Nanobody design against an actinomycete N-acetyltransferase

The site on this N-acetyltransferase from Actinomycetes posed a problem of mixed chemistry. Its strands exposed small hydrophobic residues among glutamates, an arginine and a histidine, with polar loops alongside. A binder had to cover the greasy patches while giving nearby polar groups partners in place of water. Every structure and every effect on binding described here was computed, not measured.

Target sequence: MADTPQDTAGDGHVEVVDNPAERFYELRVDGEPAGVLVYESAGSRRVITHTVIQRGFQGRGLSGRLVRAALDDLRARHHTVTSYCEVVDRFIEAHPEYADLIDPEQPGAGHKGR

Starting nanobody: EVQLVESGGGLVQPGGSLRLSCAASGFDIGKRFISWVRQAPGKGLEWIGVIIPGGFADYNPSLKSLVTISRDNSKNTLYLQMNSLRAEDTATYYCARSESRIGIYSVDGFGIWGQGTTVTVSS

Computed backbone of the complex, before any changes:
Amino acid sequence: MADTPQDTAGDGHVEVVDNPAERFYELRVDGEPAGVLVYESAGSRRVITHTVIQRGFQGRGLSGRLVRAALDDLRARHHTVTSYCEVVDRFIEAHPEYADLIDPEQPGAGHKGR
Amino acid sequence: EVQLVESGGGLVQPGGSLRLSCAASGFDIGKRFISWVRQAPGKGLEWIGVIIPGGFADYNPSLKSLVTISRDNSKNTLYLQMNSLRAEDTATYYCARSESRIGIYSVDGFGIWGQGTTVTVSS
């Protein structure tokens, strides 16, 4: 172990960044891409289709961190959400404070009689 | 012309491993959603998993521990690594390209298919 623990710390630094050119939010751990939340744009509505954490990064709660950061950013930008993503649907079920982001007219497959 | 061509199938013993290839032409595999799908004899299509832009993969939960999808952009080729193969994994394996970013878990959304490669798992 190096004398400077932050260079070898186990949890790493987590960042979530929107990539509008490729239409995903990307989660990075110490600058390394570790997961994505994929969307399409439909005016002010964002259609979330996938959330994926790379196998080597699974088991650390990173999908929840990615979803929370993406939904917080979408709220700050005044977007609504259509969800075809089971990961997002489960997150919102567990965190009902995000349920108001779901577009009332086009909520997605997970919100139309699952 | 847009094409997908699978290869690497064959006869394998139970417990064995096999890597299938899917060579793409006419488009950049790194920019599209490409799935592996299989069809056992006399059965319907079963979605295995998808690779998405950025190089991440998502999997059918019932197969997740047995398979790994990867790609090599320099060869425009997608791979399916299968481990601990069983007789029930005997099937024709296809790669297929989604035509949109929505509904990529349904084969109805796949517009470009390969001809398939056959895997037989037999003791």

Numbering runs sequentially along each chain, not by an antibody scheme, and residues belong to the nanobody unless marked as the target's. At the outset, F56 in CDR2 lay across target residues P33 to V36, and R101 in CDR3 formed a salt bridge with target E40. F33 in CDR1 joined I104 and Y105 in CDR3 around target H50. Each round was compared with the parent sequence, the best design up to that point.

Round 1 introduced Y105R in CDR3, which was predicted to be beneficial. Arginine still rested against target H50 but gave up the tyrosine's hydrogen bond to it, and D58 formed one instead. R101 gained contact with target V38, while F33 left target H50 and F56 left target V52. The benefit may have come from this wider rearrangement. R105 was carried forward.

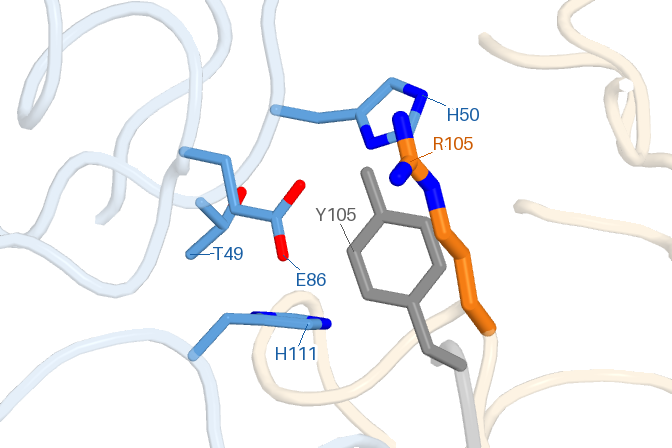
Y105R near target T49 and H50, with the old side chain gray, the new one orange and target residues blue. Only one of the repeated predictions is pictured each time, with dashes for its possible hydrogen bonds; some don't hold up in repeat predictions, and the text doesn't count them.

In round 2, F56W lowered the predicted affinity. Tryptophan covered the same target residues as phenylalanine, P33 to V36 and Q54, and R101 lost a backbone hydrogen bond to target T49. The larger ring apparently added bulk without finding a new partner.

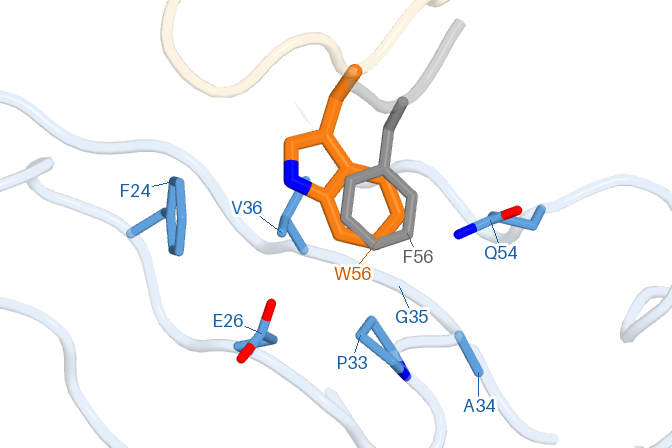
F56W beside target P33 to V36 and Q54.

Round 3 combined K31F, F56Y, A57T and R101A, and the modelled interaction got weaker. Y56 and T57 gained hydrogen bonds to target E26 and Q54, respectively. However, the salt bridges from K31 to target E22 and from R101 to target E40 disappeared, along with the arginine's hydrogen bonds to the target backbone. These losses probably outweighed the gains in CDR2.

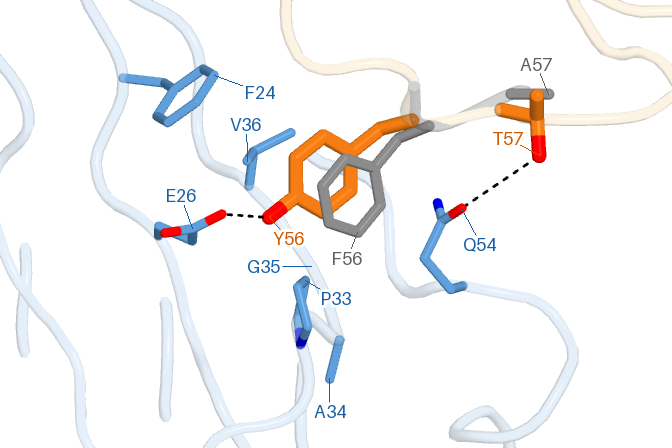
F56Y and A57T with target E26, V36 and Q54.

With F33W, I34M, G54A and F56Y, the round 4 design was predicted to bind more tightly. The Y56 hydroxyl hydrogen-bonded to target E26 while its ring stayed on the strand. The added methyl of A54 met target F24, which glycine had only grazed, and W33 reached target H50 as well as V38. Position 34 made no lasting contact before or after. This round could not apportion credit, and all four replacements entered the parent sequence.

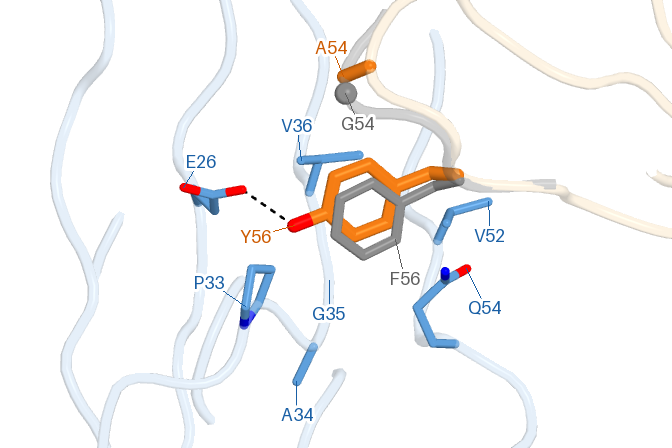
F56Y and G54A with target E26, V36 and V52.

Round 5 tried A54G, Y56F and S98H, a set predicted to be deleterious. The two reversions removed the packing against target F24 and the hydrogen bond to target E26, which plausibly explained the decline. Position 98 in CDR3 had no steady partner as either serine or histidine.

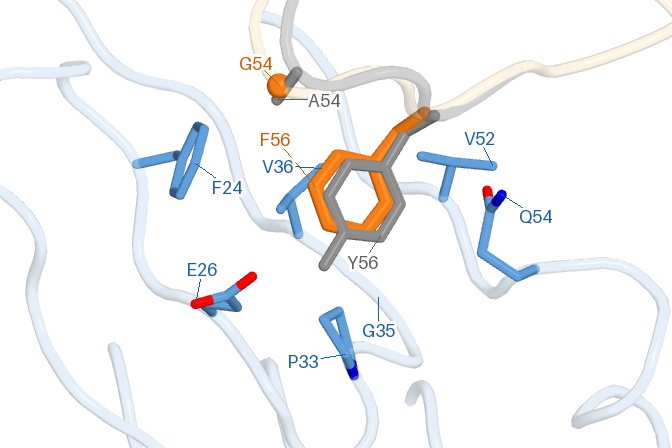
Y56F and A54G near target F24 and E26.

W33L, Y56G, R101Q and I102V followed in round 6, and predicted affinity was far lower. The variant could not be placed reliably, so its contacts were unknown. In the parent sequence these side chains had engaged target H50, E26, E40 and Y84, respectively, and shrinking them together probably withdrew support from all three loops.

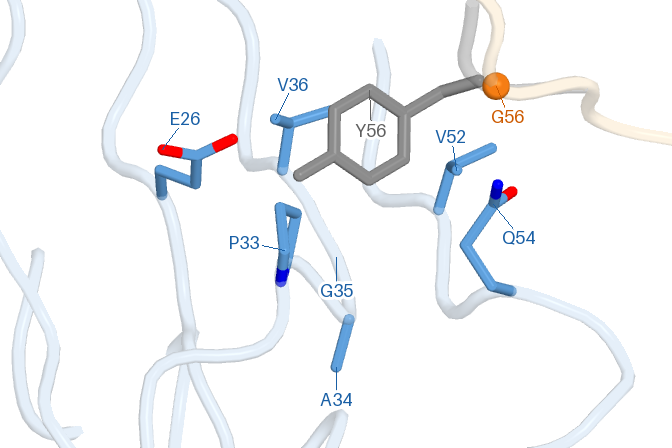
Y56G, with the variant laid onto the parent's pose, near target E26 and P33 to V36.

Round 7 brought I52L, A54S, Y56F and A57T into CDR2, which together were predicted to be harmful. S54 did not keep alanine's contact with target F24, F56 could not hydrogen-bond to target E26, and position 57 lost its backbone hydrogen bond to target Q54. L52 only brushed target V36 and V38. Any of the losses could have contributed.

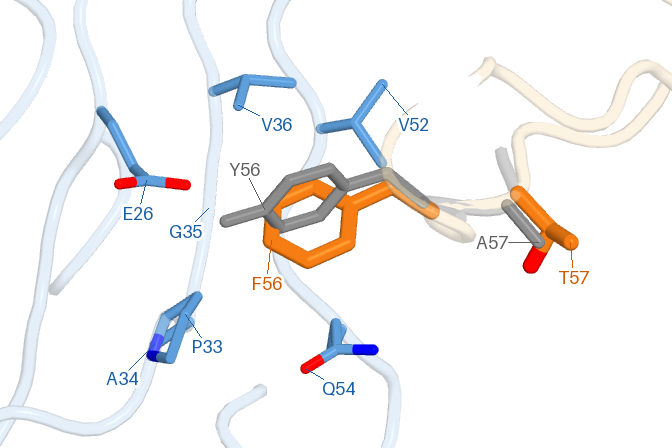
Y56F and A57T beside target E26, V52 and Q54.

Round 8 tested Y56F alone, and the design was predicted to bind more weakly. The ring still covered the strand but no longer touched target E26 or V52. This isolated the value of the hydroxyl, most likely as a hydrogen bond donor to the carboxylate of target E26 at the edge of the hydrophobic patch.

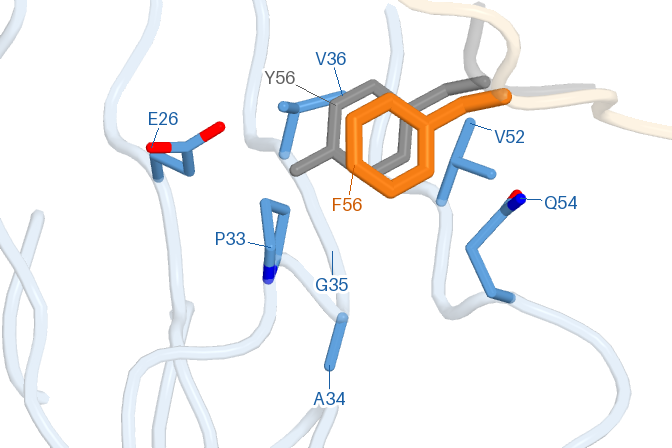
Y56F with target E26, G35 and V36.

In round 9, W33V, I102L and R105Y made the modelled interaction much weaker. No trustworthy binding arrangement emerged. Valine is too short to reproduce the reach of W33 across target V38 and H50, which offered one possible cause, but the CDR3 replacements could have shared the blame.

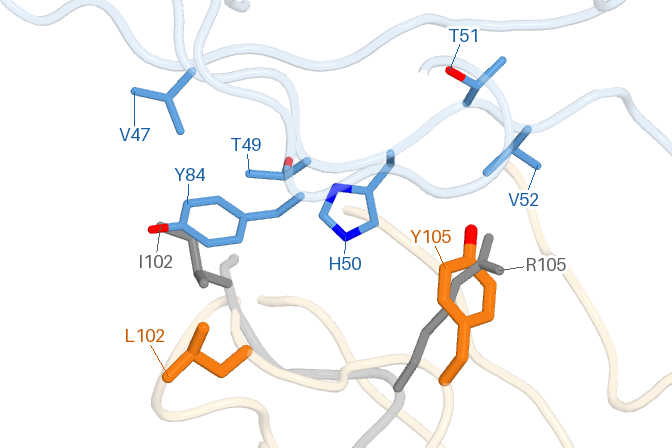
I102L and R105Y near target T49, H50 and Y84.

The round 10 pair, I29L and I104P, was predicted to be deleterious. Position 29 stayed out of the interface. Proline exchanged a glancing contact with target H50 for one with target Y84, and Y56 lost its packing against target E26. Because proline restricts the backbone, a change in the shape of CDR3 may have been responsible.

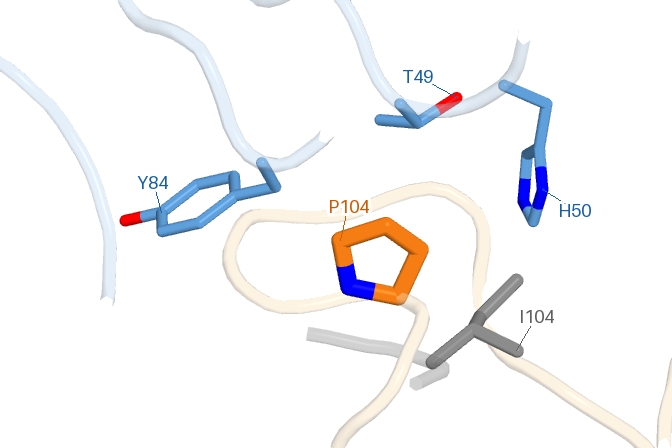
I104P, with the old binder laid onto the new pose, near target H50 and Y84.

Round 11 combined I52L, A57T and S98N, and predicted affinity was higher. T57 kept alanine's backbone hydrogen bond to target Q54 and added another, as suits a hydroxyl beside an amide. L52 skimmed target V36 and V38, and position 98 remained without a partner. All three were kept. I52L and A57T had also been in the losing set of round 7, suggesting that the accompanying replacements made the difference.

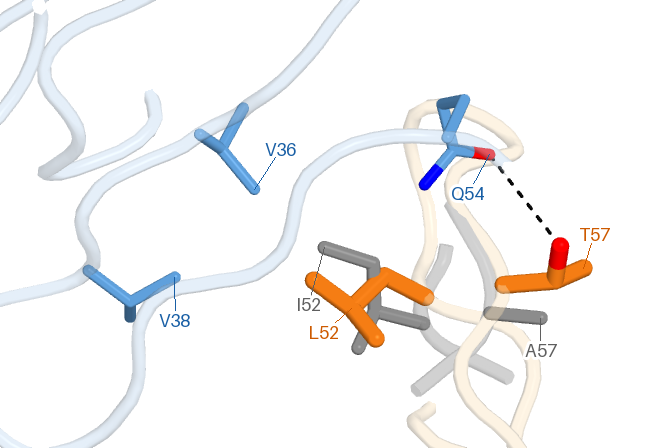
A57T and I52L with target V36, V38 and Q54.

Y59N and I102L, in round 12, were predicted to be harmful. Leucine touched target T49 and Y84 just as isoleucine had. The short N59 nearly lost the tyrosine's contact with target R55, and framework residue K64 lost its backbone hydrogen bond to that arginine. A looser hold on this target loop seemed the likelier cause.

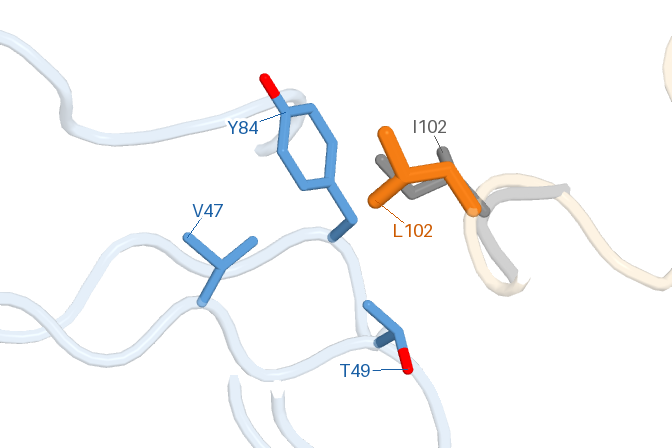
I102L beside target V47, T49 and Y84.

Round 13 made the single replacement D108G, which was predicted to be neutral. Neither residue at this CDR3 position engaged the target steadily, so the charge there seemed dispensable. The parent sequence kept D108.

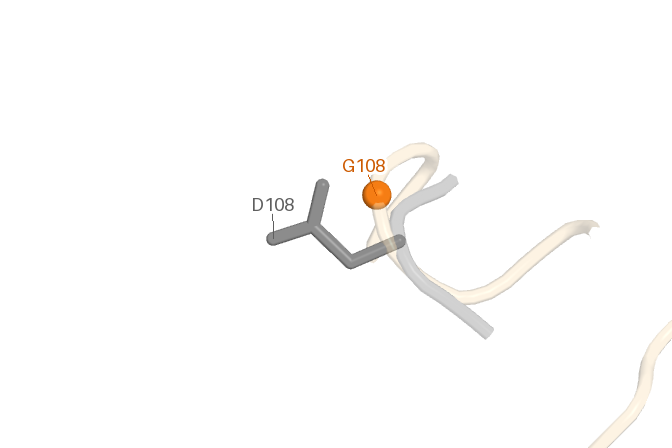
D108G, with no target residue close enough to be drawn.

In round 14, W33Y and S106D made the modelled interaction stronger. Y33 gave up tryptophan's contact with target V38 but stayed against target H50 and added a hydrogen bond to it. R101 regained its backbone hydrogen bond to target T49. Pairing a phenol with the histidine was a plausible source of the gain, although D106, which like serine made no steady contact, might have acted indirectly. Both were carried forward.

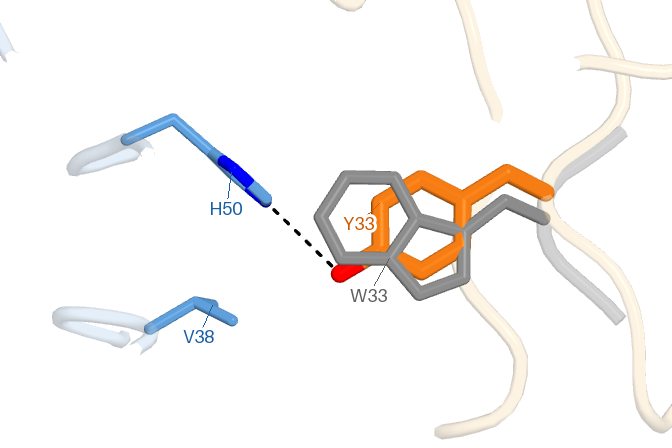
W33Y next to target V38 and H50.

Round 15 paired L52F with Y56F, and predicted affinity was lower. F52 settled against target V36, V38 and H50, which leucine had scarcely reached, and F56 added contact with target F24. Yet the hydrogen bonds from Y56 to target E26 and from R101 to target T49 were gone. Extra hydrophobic contact apparently did not compensate.

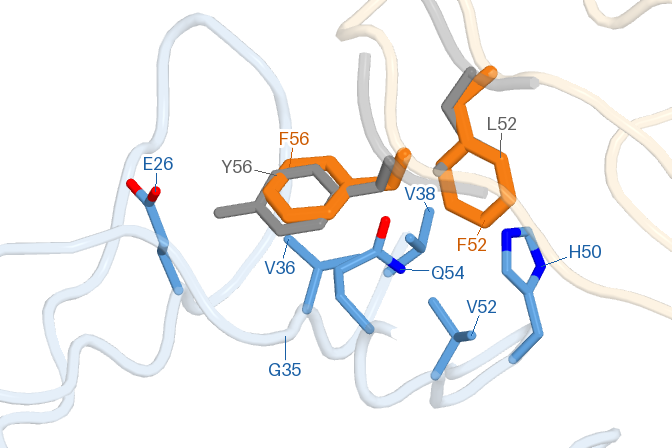
Y56F and L52F with target E26, V36, V38 and H50.

With Y59H and R101Y, the round 16 design was predicted to bind much more weakly. H59 stayed against target R55 and even gained a hydrogen bond to it. Y101 touched target E40 and T49, but lost the salt bridge and the hydrogen bonds to target E22, R23, T49 and H50. T57 also lost a bond to target Q54. As in round 3, removing the arginine was probably the main cost.

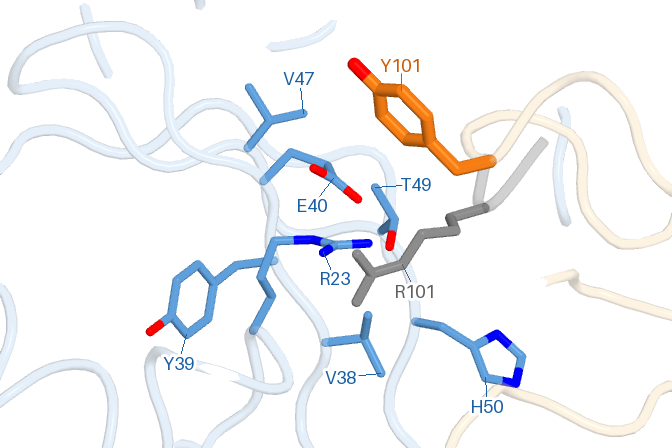
R101Y among target R23, E40, T49 and H50.

Round 17 introduced A54W and I104H, which were predicted to be strongly deleterious. Both positions kept their packing partners, and W54 and H104 added hydrogen bonds to target E22 and H50, respectively. Elsewhere, T57 lost a hydrogen bond to target Q54 and the contacts of R101 shifted. These changes did not explain so large a decline.

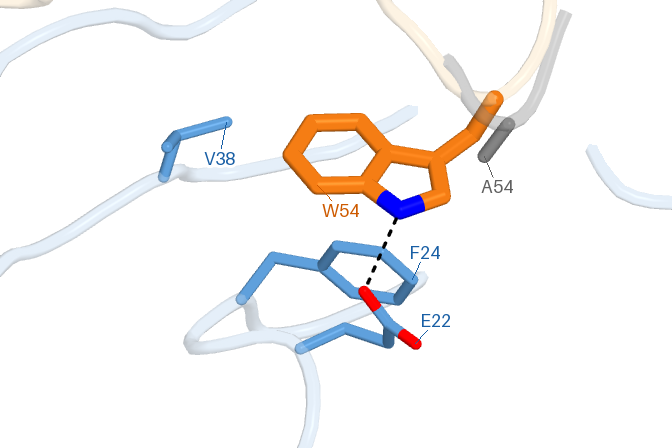
A54W near target E22, F24 and V38.

N98H and I104P gave a far lower predicted affinity in round 18. Position 98 still had no steady partner, and proline abandoned isoleucine's contact with target H50. In CDR2, Y56 left target P33 and T57 lost its hydrogen bonding to target Q54. As in round 10, a reshaped CDR3 may have disturbed the seating of another loop.

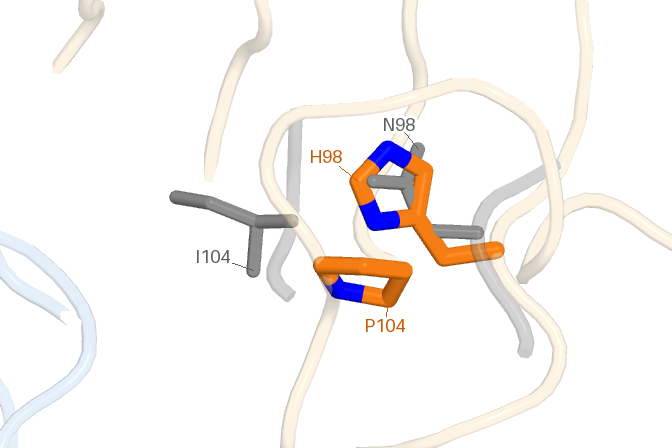
I104P and N98H, with the old binder laid onto the new pose and no target residue near enough to be drawn.

Round 19 applied L52F, Y56K, T57I and D58Y, a combination predicted to be very harmful. The complex was too uncertain for its contacts to be read. The replacements removed the hydroxyls that had bonded to target E26 and Q54 and put large rings on either side, which may have spoiled the fit of CDR2.

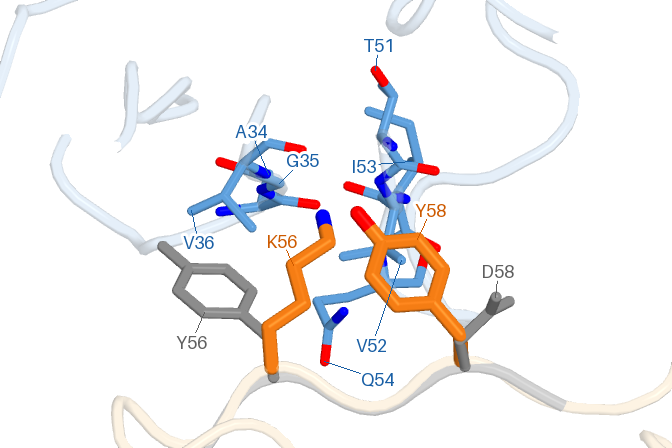
Y56K and D58Y, with the variant laid onto the parent's pose, near target V36, V52 and Q54.

The best design overall came from round 14. It carried F33Y, I34M, I52L, G54A, F56Y, A57T, S98N, Y105R and S106D, had a confidently modelled interface, and was predicted to bind far more tightly than the starting nanobody.

Final sequence: EVQLVESGGGLVQPGGSLRLSCAASGFDIGKRYMSWVRQAPGKGLEWIGVILPAGYTDYNPSLKSLVTISRDNSKNTLYLQMNSLRAEDTATYYCARNESRIGIRDVDGFGIWGQGTTVTVSS

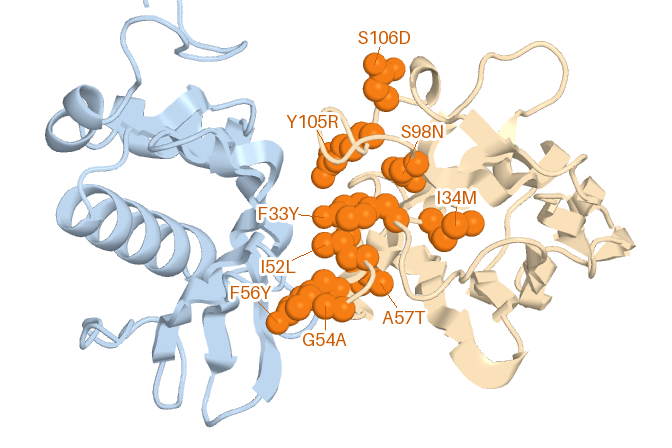
The final complex, with the target pale blue, the binder pale orange and side chains that differ from the start as orange spheres.

For this target, the predictions favored side chains that packed against the strands while satisfying a neighboring polar group. The clearest case was tyrosine at 56, covering target P33, G35 and V36 and bonding to target E26. Evidence from combined replacements supported arginine at 101 for target E40 and the nearby backbone, tyrosine at 33 for target H50, threonine at 57 for target Q54, and a small nonpolar alanine at 54 against target F24. Y59 and the framework held target R55, I102 and I104 supplied hydrophobic contact with target Y84 and H50, and arginine was preferred to tyrosine at 105. The predictions disfavored removing the hydroxyl at 56, as well as combinations that replaced R101, put proline at 104 or shrank several interface residues at once. Larger rings at 52 or 54 appeared only in designs with lower predicted affinity, even where they added contacts.